# Interface changes in a nanobody designed against a PIN domain protein

The target is a PIN domain-containing protein from Methanobacteriaceae.

Target sequence: MIFIDSSFLISLLTENEKRNQHSVELSKNITEHRVINNLVLSETLNGIRRYNKRVDLNTIYELITQIFDIDYLGQEDYSEAVNRYNYYNGAINYSDCLILKNMEDRNINKILSYDTDFDKVKGIRRVY

Starting nanobody, numbered sequentially along the chain: EVQLVESGGGLVQAGGSLRLSCVASGISSLSLVMAWYRQPPGNERDWVATITVFIIRYADSVKGRFTVSRDNAKNTLYLQMNSLEPEDTATYYCWDVLRGIWGQGTLVTVSS

Here is the predicted structure of the unmutated complex.
């Protein structure tokens, strides 16, 4: 399994984003089961809309639900992620701490991301 | 300016085959997400097929008969239509989903 964050998905799904070509080429090598969470979904849709006001977000949403397994995080995930946020002392933002908790629960150690903050995390392999 | 132009439509007898083409101009490549829609006479546009890097999807009414493909070197999207039925009569449109751009359409008429 591989976890995918919004930095990669926004680039992949936004034709005029500077990393679009790189993200398309990288996606051709991803054959594993692909996981995101509800925060990644929200950030991705917001990001795509910011780049392209004319995109059909209903169609994009439907495609995302077919391509990715989506974890919907609950109250306990948010509570536990605060401990990770304190541990990293602001070096990793809170939503990324939620991703780290999500990945641990799934036993996922690979993340497809352009966010170099994940390089600060021991045991996580960032794919880019 | 980006433009999509469909071609390959025409009159065909039931059971026949057609291949539609959609050629893009004004861009270096088709978007990652391309689709075919069709508009039967007097009706709204209906989804036919979507092609992405991860998945290809078909409407139930065309599954097994239609095949979508793309040639990125030619900036062309294809729709191979086999075992055509009179109910497939429609104007066929290609759709660049990520750019939000429709083609002008090509008419397919399937006679019984």
């Amino acid at each position: 399994m591989i976890f995918i964050d919004s930095s990669f998905l926004i680039s992949l799904l936004t034709e005029n984003e500077k990393r679009n070509q790189h993200s398309v080429e990288l996606s051709k090598n991803i054959t594993e089961h692909r996981v995101i969470n509800n925060l990644v979904l929200s950030e991705t849709l917001n990001g795509i809309r910011r780049y392209n006001k004319r995109v059909d977000l209903n169609t994009i949403y439907e495609l995302i639900t077919q391509i990715f397994d989506i974890d919907y995080l609950g109250q306990e995930d948010y509570s536990e992620a605060v401990n990770r946020y304190n541990y990293y002392n602001g070096a990793i933002n809170y939503s990324d701490c939620l991703i780290l908790k999500n990945m641990e629960d799934r036993n996922i150690n690979k993340i497809l991301s352009y966010d170099t903050d994940f390089d600060k995390v021991k045991g996580i392999r960032r794919v880019y | 300016e980006v433009q999509l132009v469909e071609s390959g439509g025409g009159l065909v007898q039931a059971g026949g085959s057609l291949r539609l083409s959609c050629v893009a101009s004004g861009i270096s490549s088709l978007s990652l997400v391309m689709a075919w829609y069709r508009q039967p006479p007097g009706n709204e546009r209906d989804w036919v097929a979507t092609i992405t890097v991860f998945i290809i999807r078909y409407a139930d009414s065309v599954k097994g008969r239609f095949t979508v493909s793309r040639d990125n070197a030619k900036n062309t999207l294809y729709l191979q239509m086999n075992s055509l039925e009179p109910e497939d009569t429609a104007t066929y449109y290609c759709w660049d989903v990520l750019r939000g751009i429709w083609g002008q359409g090509t008419l397919v008429t399937v006679s019984s």

All structures and effects on binding are computed predictions, not measurements.

## The CDR2 and CDR3 contacts

With p.Phe54Tyr and p.Val97Asn, the binder's predicted hold on the target loosens. In the starting design, binder Phe54 in CDR2 rests against target Leu12, Ser27, Arg34 and Ile67, while binder Val97 in CDR3 meets target Thr59. Both changes add polar groups that may be costly to bury, but the variant has no reliable placement on the target to confirm this.

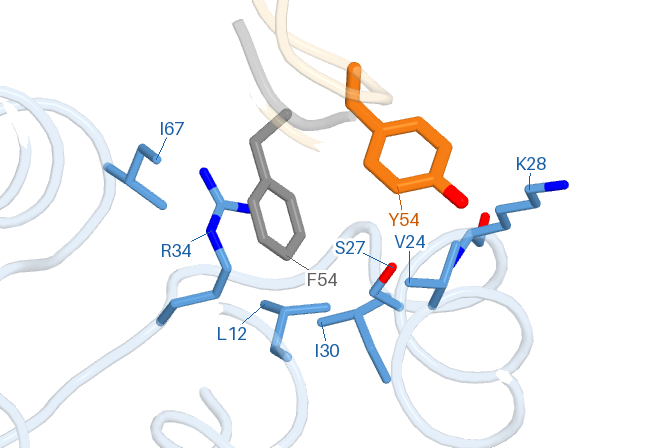
The p.Phe54Tyr change overlaid on the earlier pose near target Leu12, Ser27, Arg34 and Ile67, with the old side chain gray, the new one orange and target residues blue. These views use one predicted model apiece and draw its polar contacts as dashes; a bond that most other predictions lack is treated as absent in the text.

Under p.Ile55Leu and p.Leu98Phe, interaction with the target is expected to be disfavoured. Binder Ile55 originally contacts target Gln66 and Ile67, and binder Leu98 contacts target Leu13 and makes a backbone hydrogen bond to Asn52. The new contacts are uncertain, but both replacements are hydrophobic, which suggests a problem of shape or size.

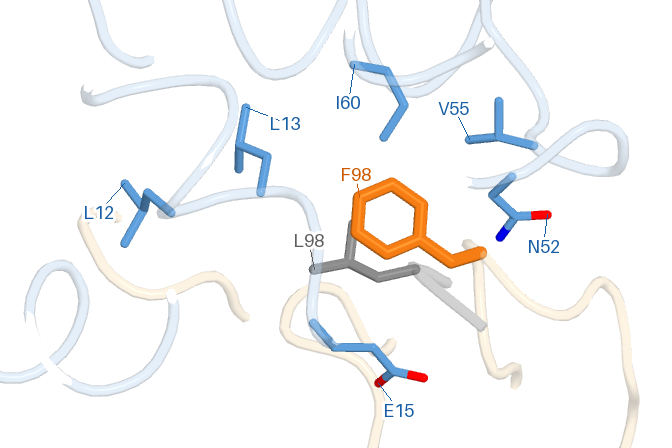
The p.Leu98Phe change near target Leu13, Glu15 and Asn52.

The variant carrying p.Thr52Ile and p.Leu98Gly is predicted to bind less tightly than the starting design. Binder Thr52 only grazes target Leu63 and Ile67, and glycine at 98 removes the side chain that meets target Leu13. Crowding at 52 or lost packing at 98 could be responsible, and no dependable model of the complex distinguishes them.

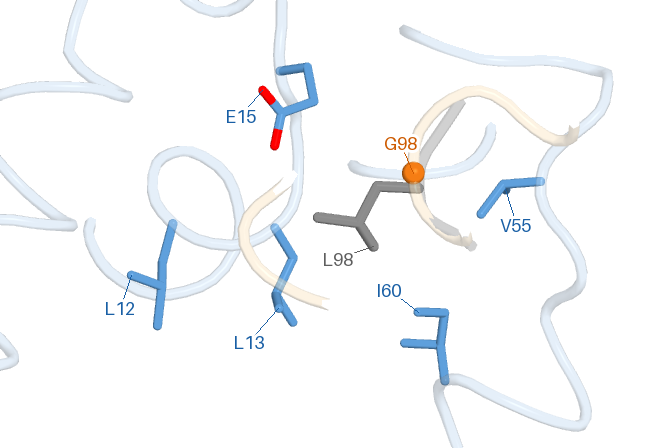
The p.Leu98Gly change overlaid on the earlier pose near target Leu12, Leu13 and Glu15.

## Around target Glu15 and Ile67

With p.Ser31Gly in place, the binder underperforms the starting design in the predictions. Binder Ser31 in CDR1 lies against target Glu15. Glycine gives up that side chain and may make the loop more flexible, although the variant's bound arrangement is unresolved.

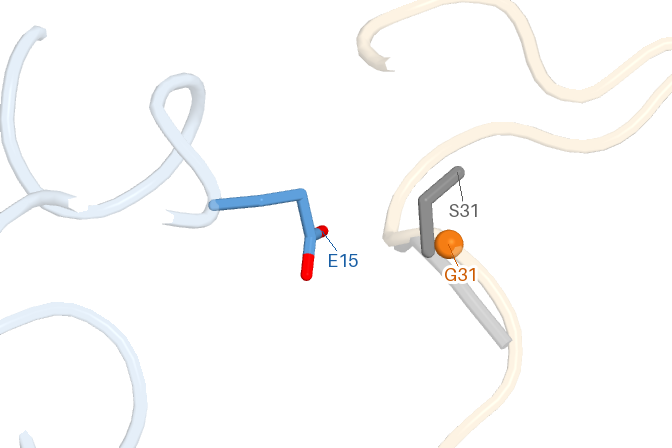
The p.Ser31Gly change overlaid on the earlier pose beside target Glu15.

If the binder undergoes p.Ile55Val, its complex is expected to form less readily. Valine keeps isoleucine's branching but is one carbon shorter, so it may reach target Gln66 and Ile67 less well. Its own contacts cannot be assigned with confidence.

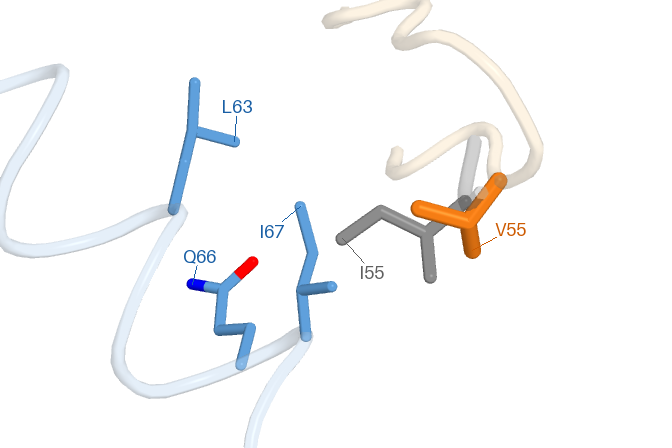
The p.Ile55Val change overlaid on the earlier pose near target Leu63, Gln66 and Ile67.

The net result of p.Leu98Ala with p.Arg99Gly is poorer predicted binding. The pair shortens the binder side chain facing target Leu13 and removes the arginine that forms a salt bridge with target Glu15. Either loss could matter, and no trustworthy pose emerges. The starting design remains the best design so far.

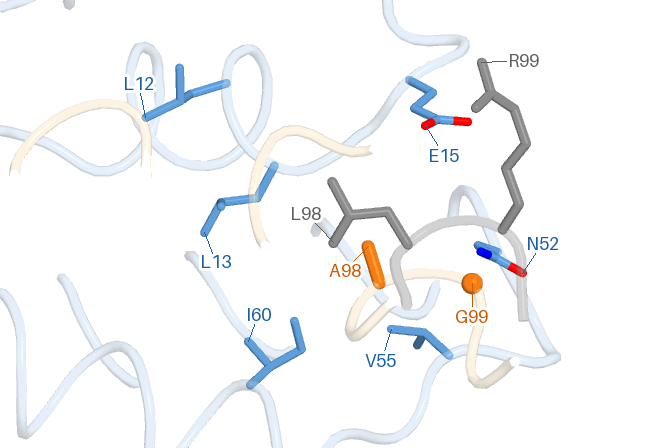
The p.Leu98Ala and p.Arg99Gly changes near target Leu13, Glu15 and Asn52.

## The Leu12 and Leu13 surface and the interface margins

With p.Leu32Ile, the binder's modelled hold tightens, and the change is carried forward. This CDR1 residue keeps its contacts with target Leu12 and Val24 but loses a backbone hydrogen bond to Glu15. Elsewhere, binder Trp95 gains contact with target Asp56, and binder Val33 loses contact with target Leu63. The benefit may come from a small reseating of the binder, since the local contacts do not explain it.

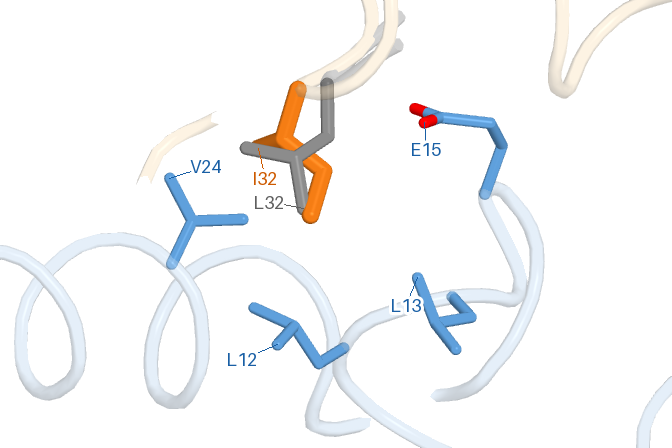
The p.Leu32Ile change near target Leu12, Leu13, Glu15 and Val24.

Under p.Phe54Asn and p.Leu98Tyr, interaction is predicted to be strongly disfavoured relative to the new best design. Asparagine replaces a well-packed ring with a small polar group. Tyrosine adds bulk where binder Leu98 now meets target Leu13 and Glu15. Both are plausible causes, but the variant cannot be placed reliably.

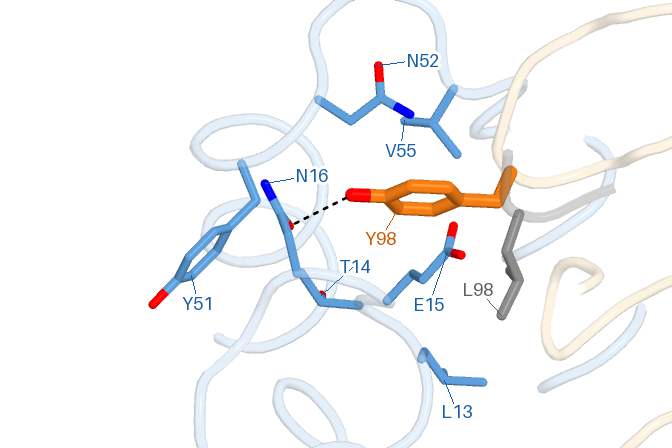
The p.Leu98Tyr change near target Leu13, Glu15, Tyr51 and Asn52.

The variant carrying p.Ile32Ala and p.Ile56Thr is predicted to bind about as tightly as the best design so far, and is not retained. Binder Ala32 gives up packing against target Leu12 and Val24 but recovers the backbone hydrogen bond to Glu15. Binder position 56 has no lasting target contact with either residue. Binder Thr52 and Phe54 gain packing against target Ile67 and Phe68, respectively, while binder Val53 loses target Lys28. These gains and losses may cancel.

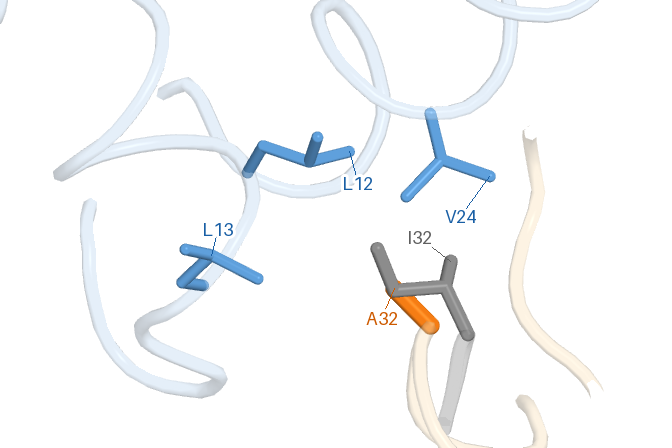
The p.Ile32Ala change near target Leu12, Leu13 and Val24.

With p.Ile101Ala in place, the binder matches the best design so far in computed binding, and Ile101 stays. Neither side chain at this CDR3 position engages the target consistently. Added packing between binder Thr52 and target Ile67 brings no evident benefit.

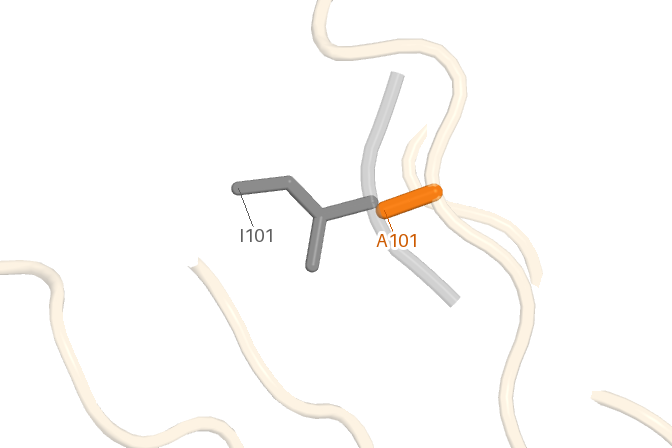
The p.Ile101Ala change, with no target residue close enough to draw.

## CDR1 and CDR2 against the target helices

If the binder undergoes p.Ile32Leu and p.Ile55Gly, its complex is expected to form much less readily. The first change restores the less favoured starting residue, and the second deletes the side chain that meets target Gln66 and Ile67. The bound geometry is uncertain, and their separate costs are unknown.

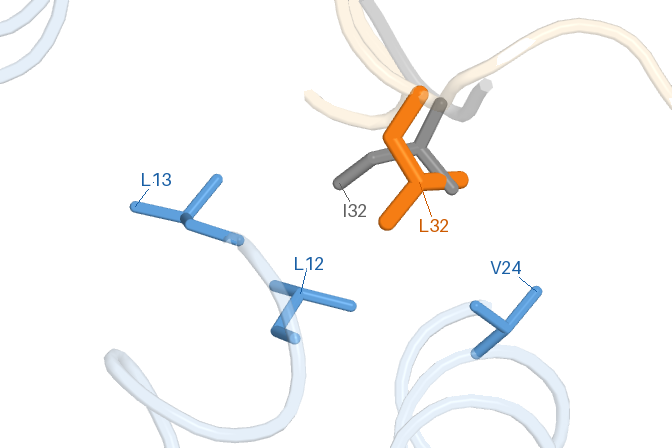
The p.Ile32Leu change near target Leu12, Leu13 and Val24.

The net result of p.Ile32Leu with p.Phe54Ser is far poorer predicted binding. Alongside the same reversion, a small polar serine replaces the ring that spans target Leu12, Ser27, Arg34 and Ile67. It probably cannot fill that space, though no convincing pose is available.

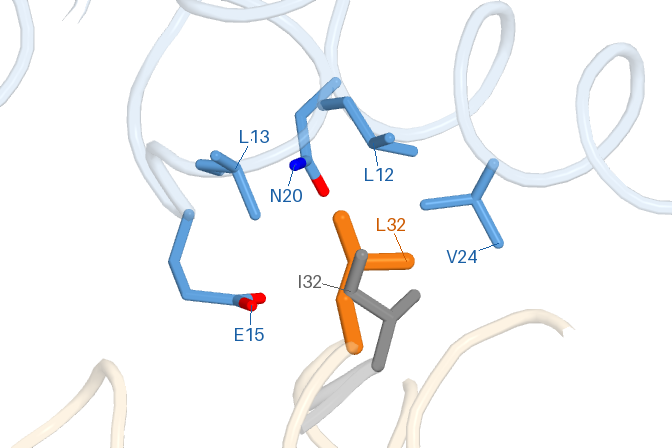
The p.Ile32Leu change overlaid on the earlier pose near target Leu12, Glu15 and Val24.

With p.Ser31Asp and p.Ile55Leu, the predicted hold loosens greatly. Aspartate may be repelled by target Glu15, which binder Ser31 touches, and leucine alters the branching presented to target Gln66 and Ile67. Both explanations rest on the old contacts, as the new ones are unresolved.

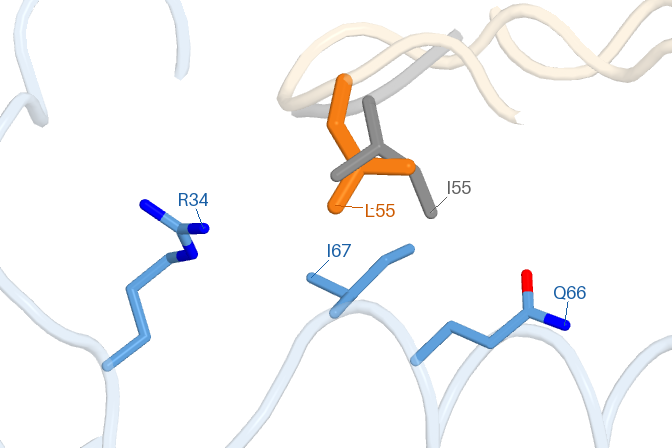
The p.Ile55Leu change near target Arg34, Gln66 and Ile67.

Under p.Phe54Val alone, interaction is expected to be strongly disfavoured. The variant has no well-defined binding mode, but it does isolate binder position 54. Hydrophobicity alone appears insufficient, and the broad ring may be needed to reach from target Leu12 to Arg34 and Ile67.

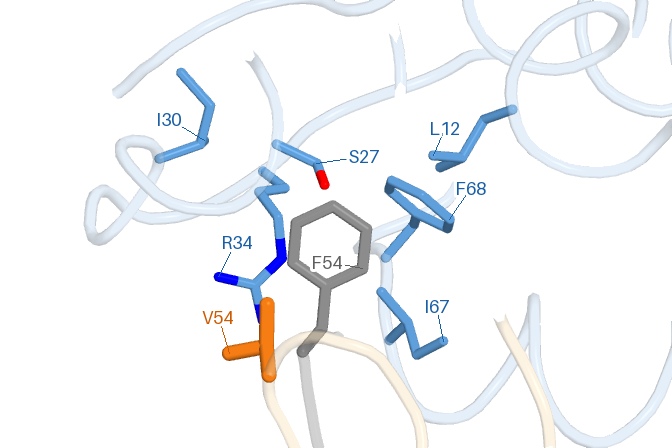
The p.Phe54Val change overlaid on the earlier pose near target Leu12, Ser27, Arg34 and Ile67.

The variant carrying p.Ile32Leu and p.Thr52Asn is predicted to bind far less tightly than the best design so far. Besides the reversion beside target Leu12 and Val24, it introduces a larger polar group near the hydrophobic target residues Leu63 and Ile67. That may be a poor fit, but the model is too uncertain to show it.

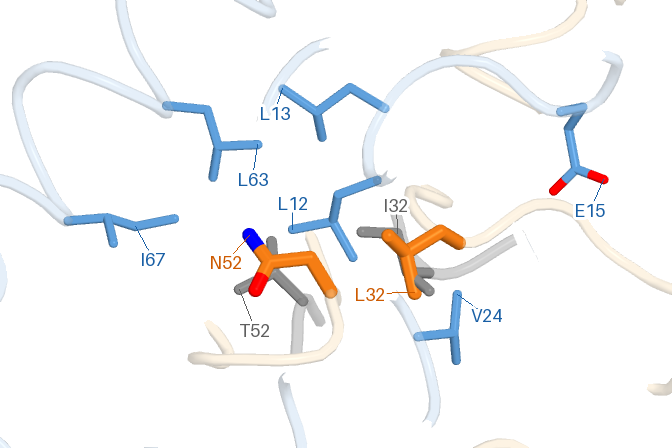
The p.Ile32Leu and p.Thr52Asn changes near target Leu12, Val24, Leu63 and Ile67.

## The target's Asn52 to Asp56 loop and adjoining helix

With p.Thr52Ser and p.Leu98Ile in place, the binder is predicted to outperform the best design so far by a wide margin, and both changes are kept. Binder Ser52, like threonine, only brushes target Leu63 and Ile67. Binder Ile98 retains contact with target Leu13, loses Glu15, and exchanges the backbone hydrogen bond to Asn52 for packing.

Elsewhere, binder Val33 and Ile55 both gain contact with target Leu63, binder Trp95 gains a hydrogen bond to target Asp56, and binder Val53 loses target Lys28. The two conservative changes may let the whole binding face settle more closely, but neither can be credited alone.

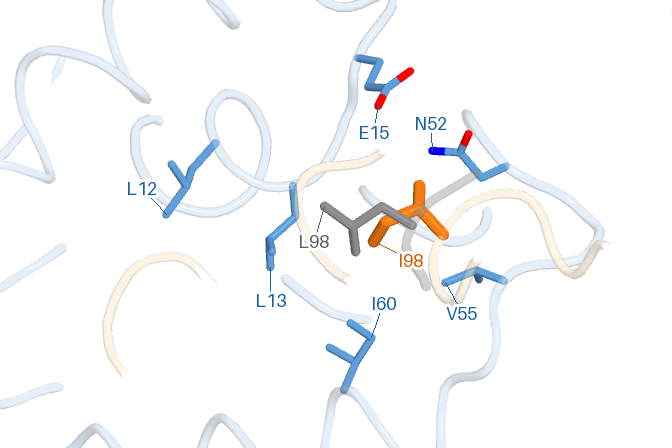
The p.Leu98Ile change near target Leu13, Glu15 and Asn52.

If this binder now undergoes p.Ile101Ala, its complex is expected to form more readily, and the change is retained. Binder Ile101 has no persistent target contact, and Ala101 only skims target Arg54. However, binder Arg99 and Gly100 gain backbone hydrogen bonds to Arg54, while binder Ile98 loses target Leu13. The smaller residue may let CDR3 approach the target loop. Because the same change is neutral earlier, its benefit appears to depend on Ser52, Ile98 or both in the binder.

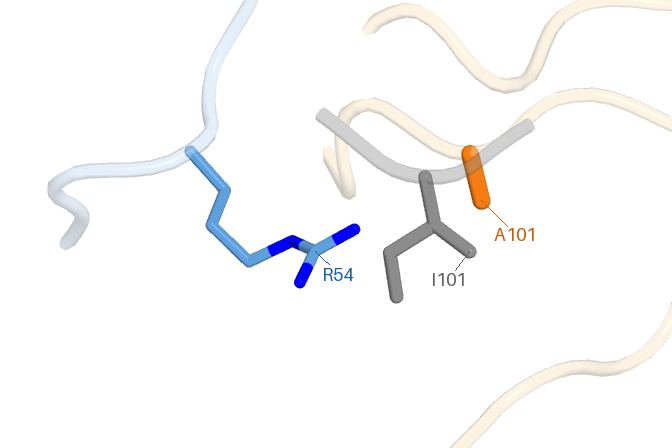
The p.Ile101Ala change beside target Arg54.

The net result of p.Ile56Thr is essentially unchanged predicted binding, so Ile56 stays. Neither residue at this CDR2 position makes sustained contact with the target, which probably explains the tolerance.

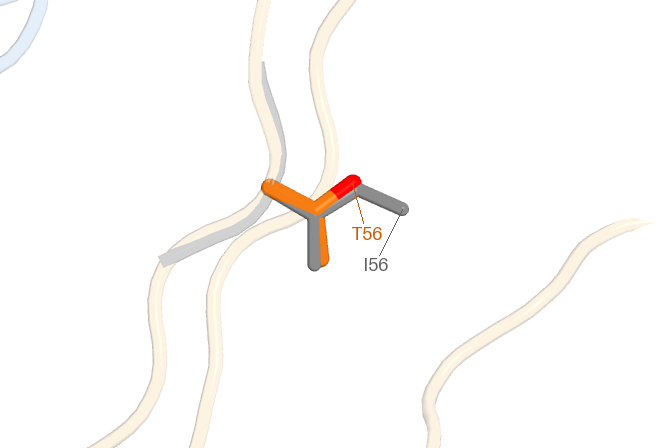
The p.Ile56Thr change, with no target residue close enough to draw.

## The whole interface

The best design overall carries p.Leu32Ile, p.Thr52Ser, p.Leu98Ile and p.Ile101Ala. It is predicted to bind far better than the starting design, with a confidently modelled interface.

Final sequence: EVQLVESGGGLVQAGGSLRLSCVASGISSLSIVMAWYRQPPGNERDWVATISVFIIRYADSVKGRFTVSRDNAKNTLYLQMNSLEPEDTATYYCWDVIRGAWGQGTLVTVSS

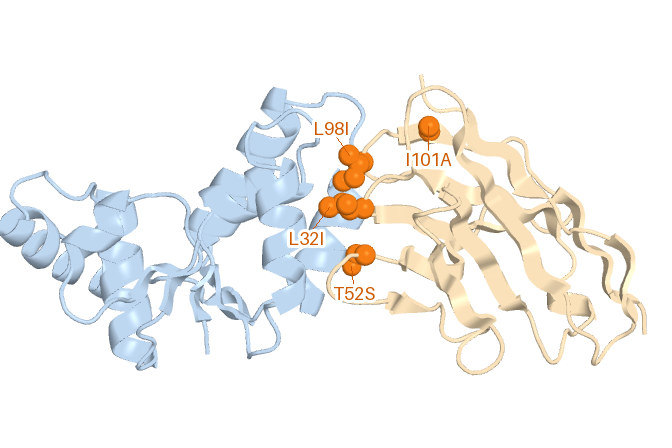
The final complex, with the target pale blue, the binder pale orange and the side chains that differ from the start as orange spheres.

The predictions favour closely fitted hydrophobic side chains against the target's helices. In the final model, binder Phe54 meets target Ser27, Arg34 and Ile67, and binder Ile55 meets target Leu63, Gln66 and Ile67. Binder Val33, Thr50 and Ser52 also gather around target Leu63. Binder Ile32 covers target Leu12, Leu13 and Val24 and is preferred to leucine, although alanine is tolerated alongside p.Ile56Thr.

At the target's loops, the favoured design combines polar contacts with moderately sized side chains at binder positions 97 and 98 and a small one at 101. Binder Trp95 and Val97 hydrogen-bond to target Asp56, Ile98 to target Asn52, and Arg99 and Gly100 to target Arg54, mostly through backbone groups. Binder Arg99, Arg57 and framework Glu1 form salt bridges with target Glu15, Glu62 and Arg54, respectively, though no variant isolates their value.

The predictions argue most directly against valine at binder position 54 or 55 and glycine at 31. On the weaker evidence of paired changes, they also disfavour more polar residues at 54 and 97, leucine or glycine at 55, aspartate at 31, larger residues at 52, aromatic or very small residues at 98, and removal of Arg99.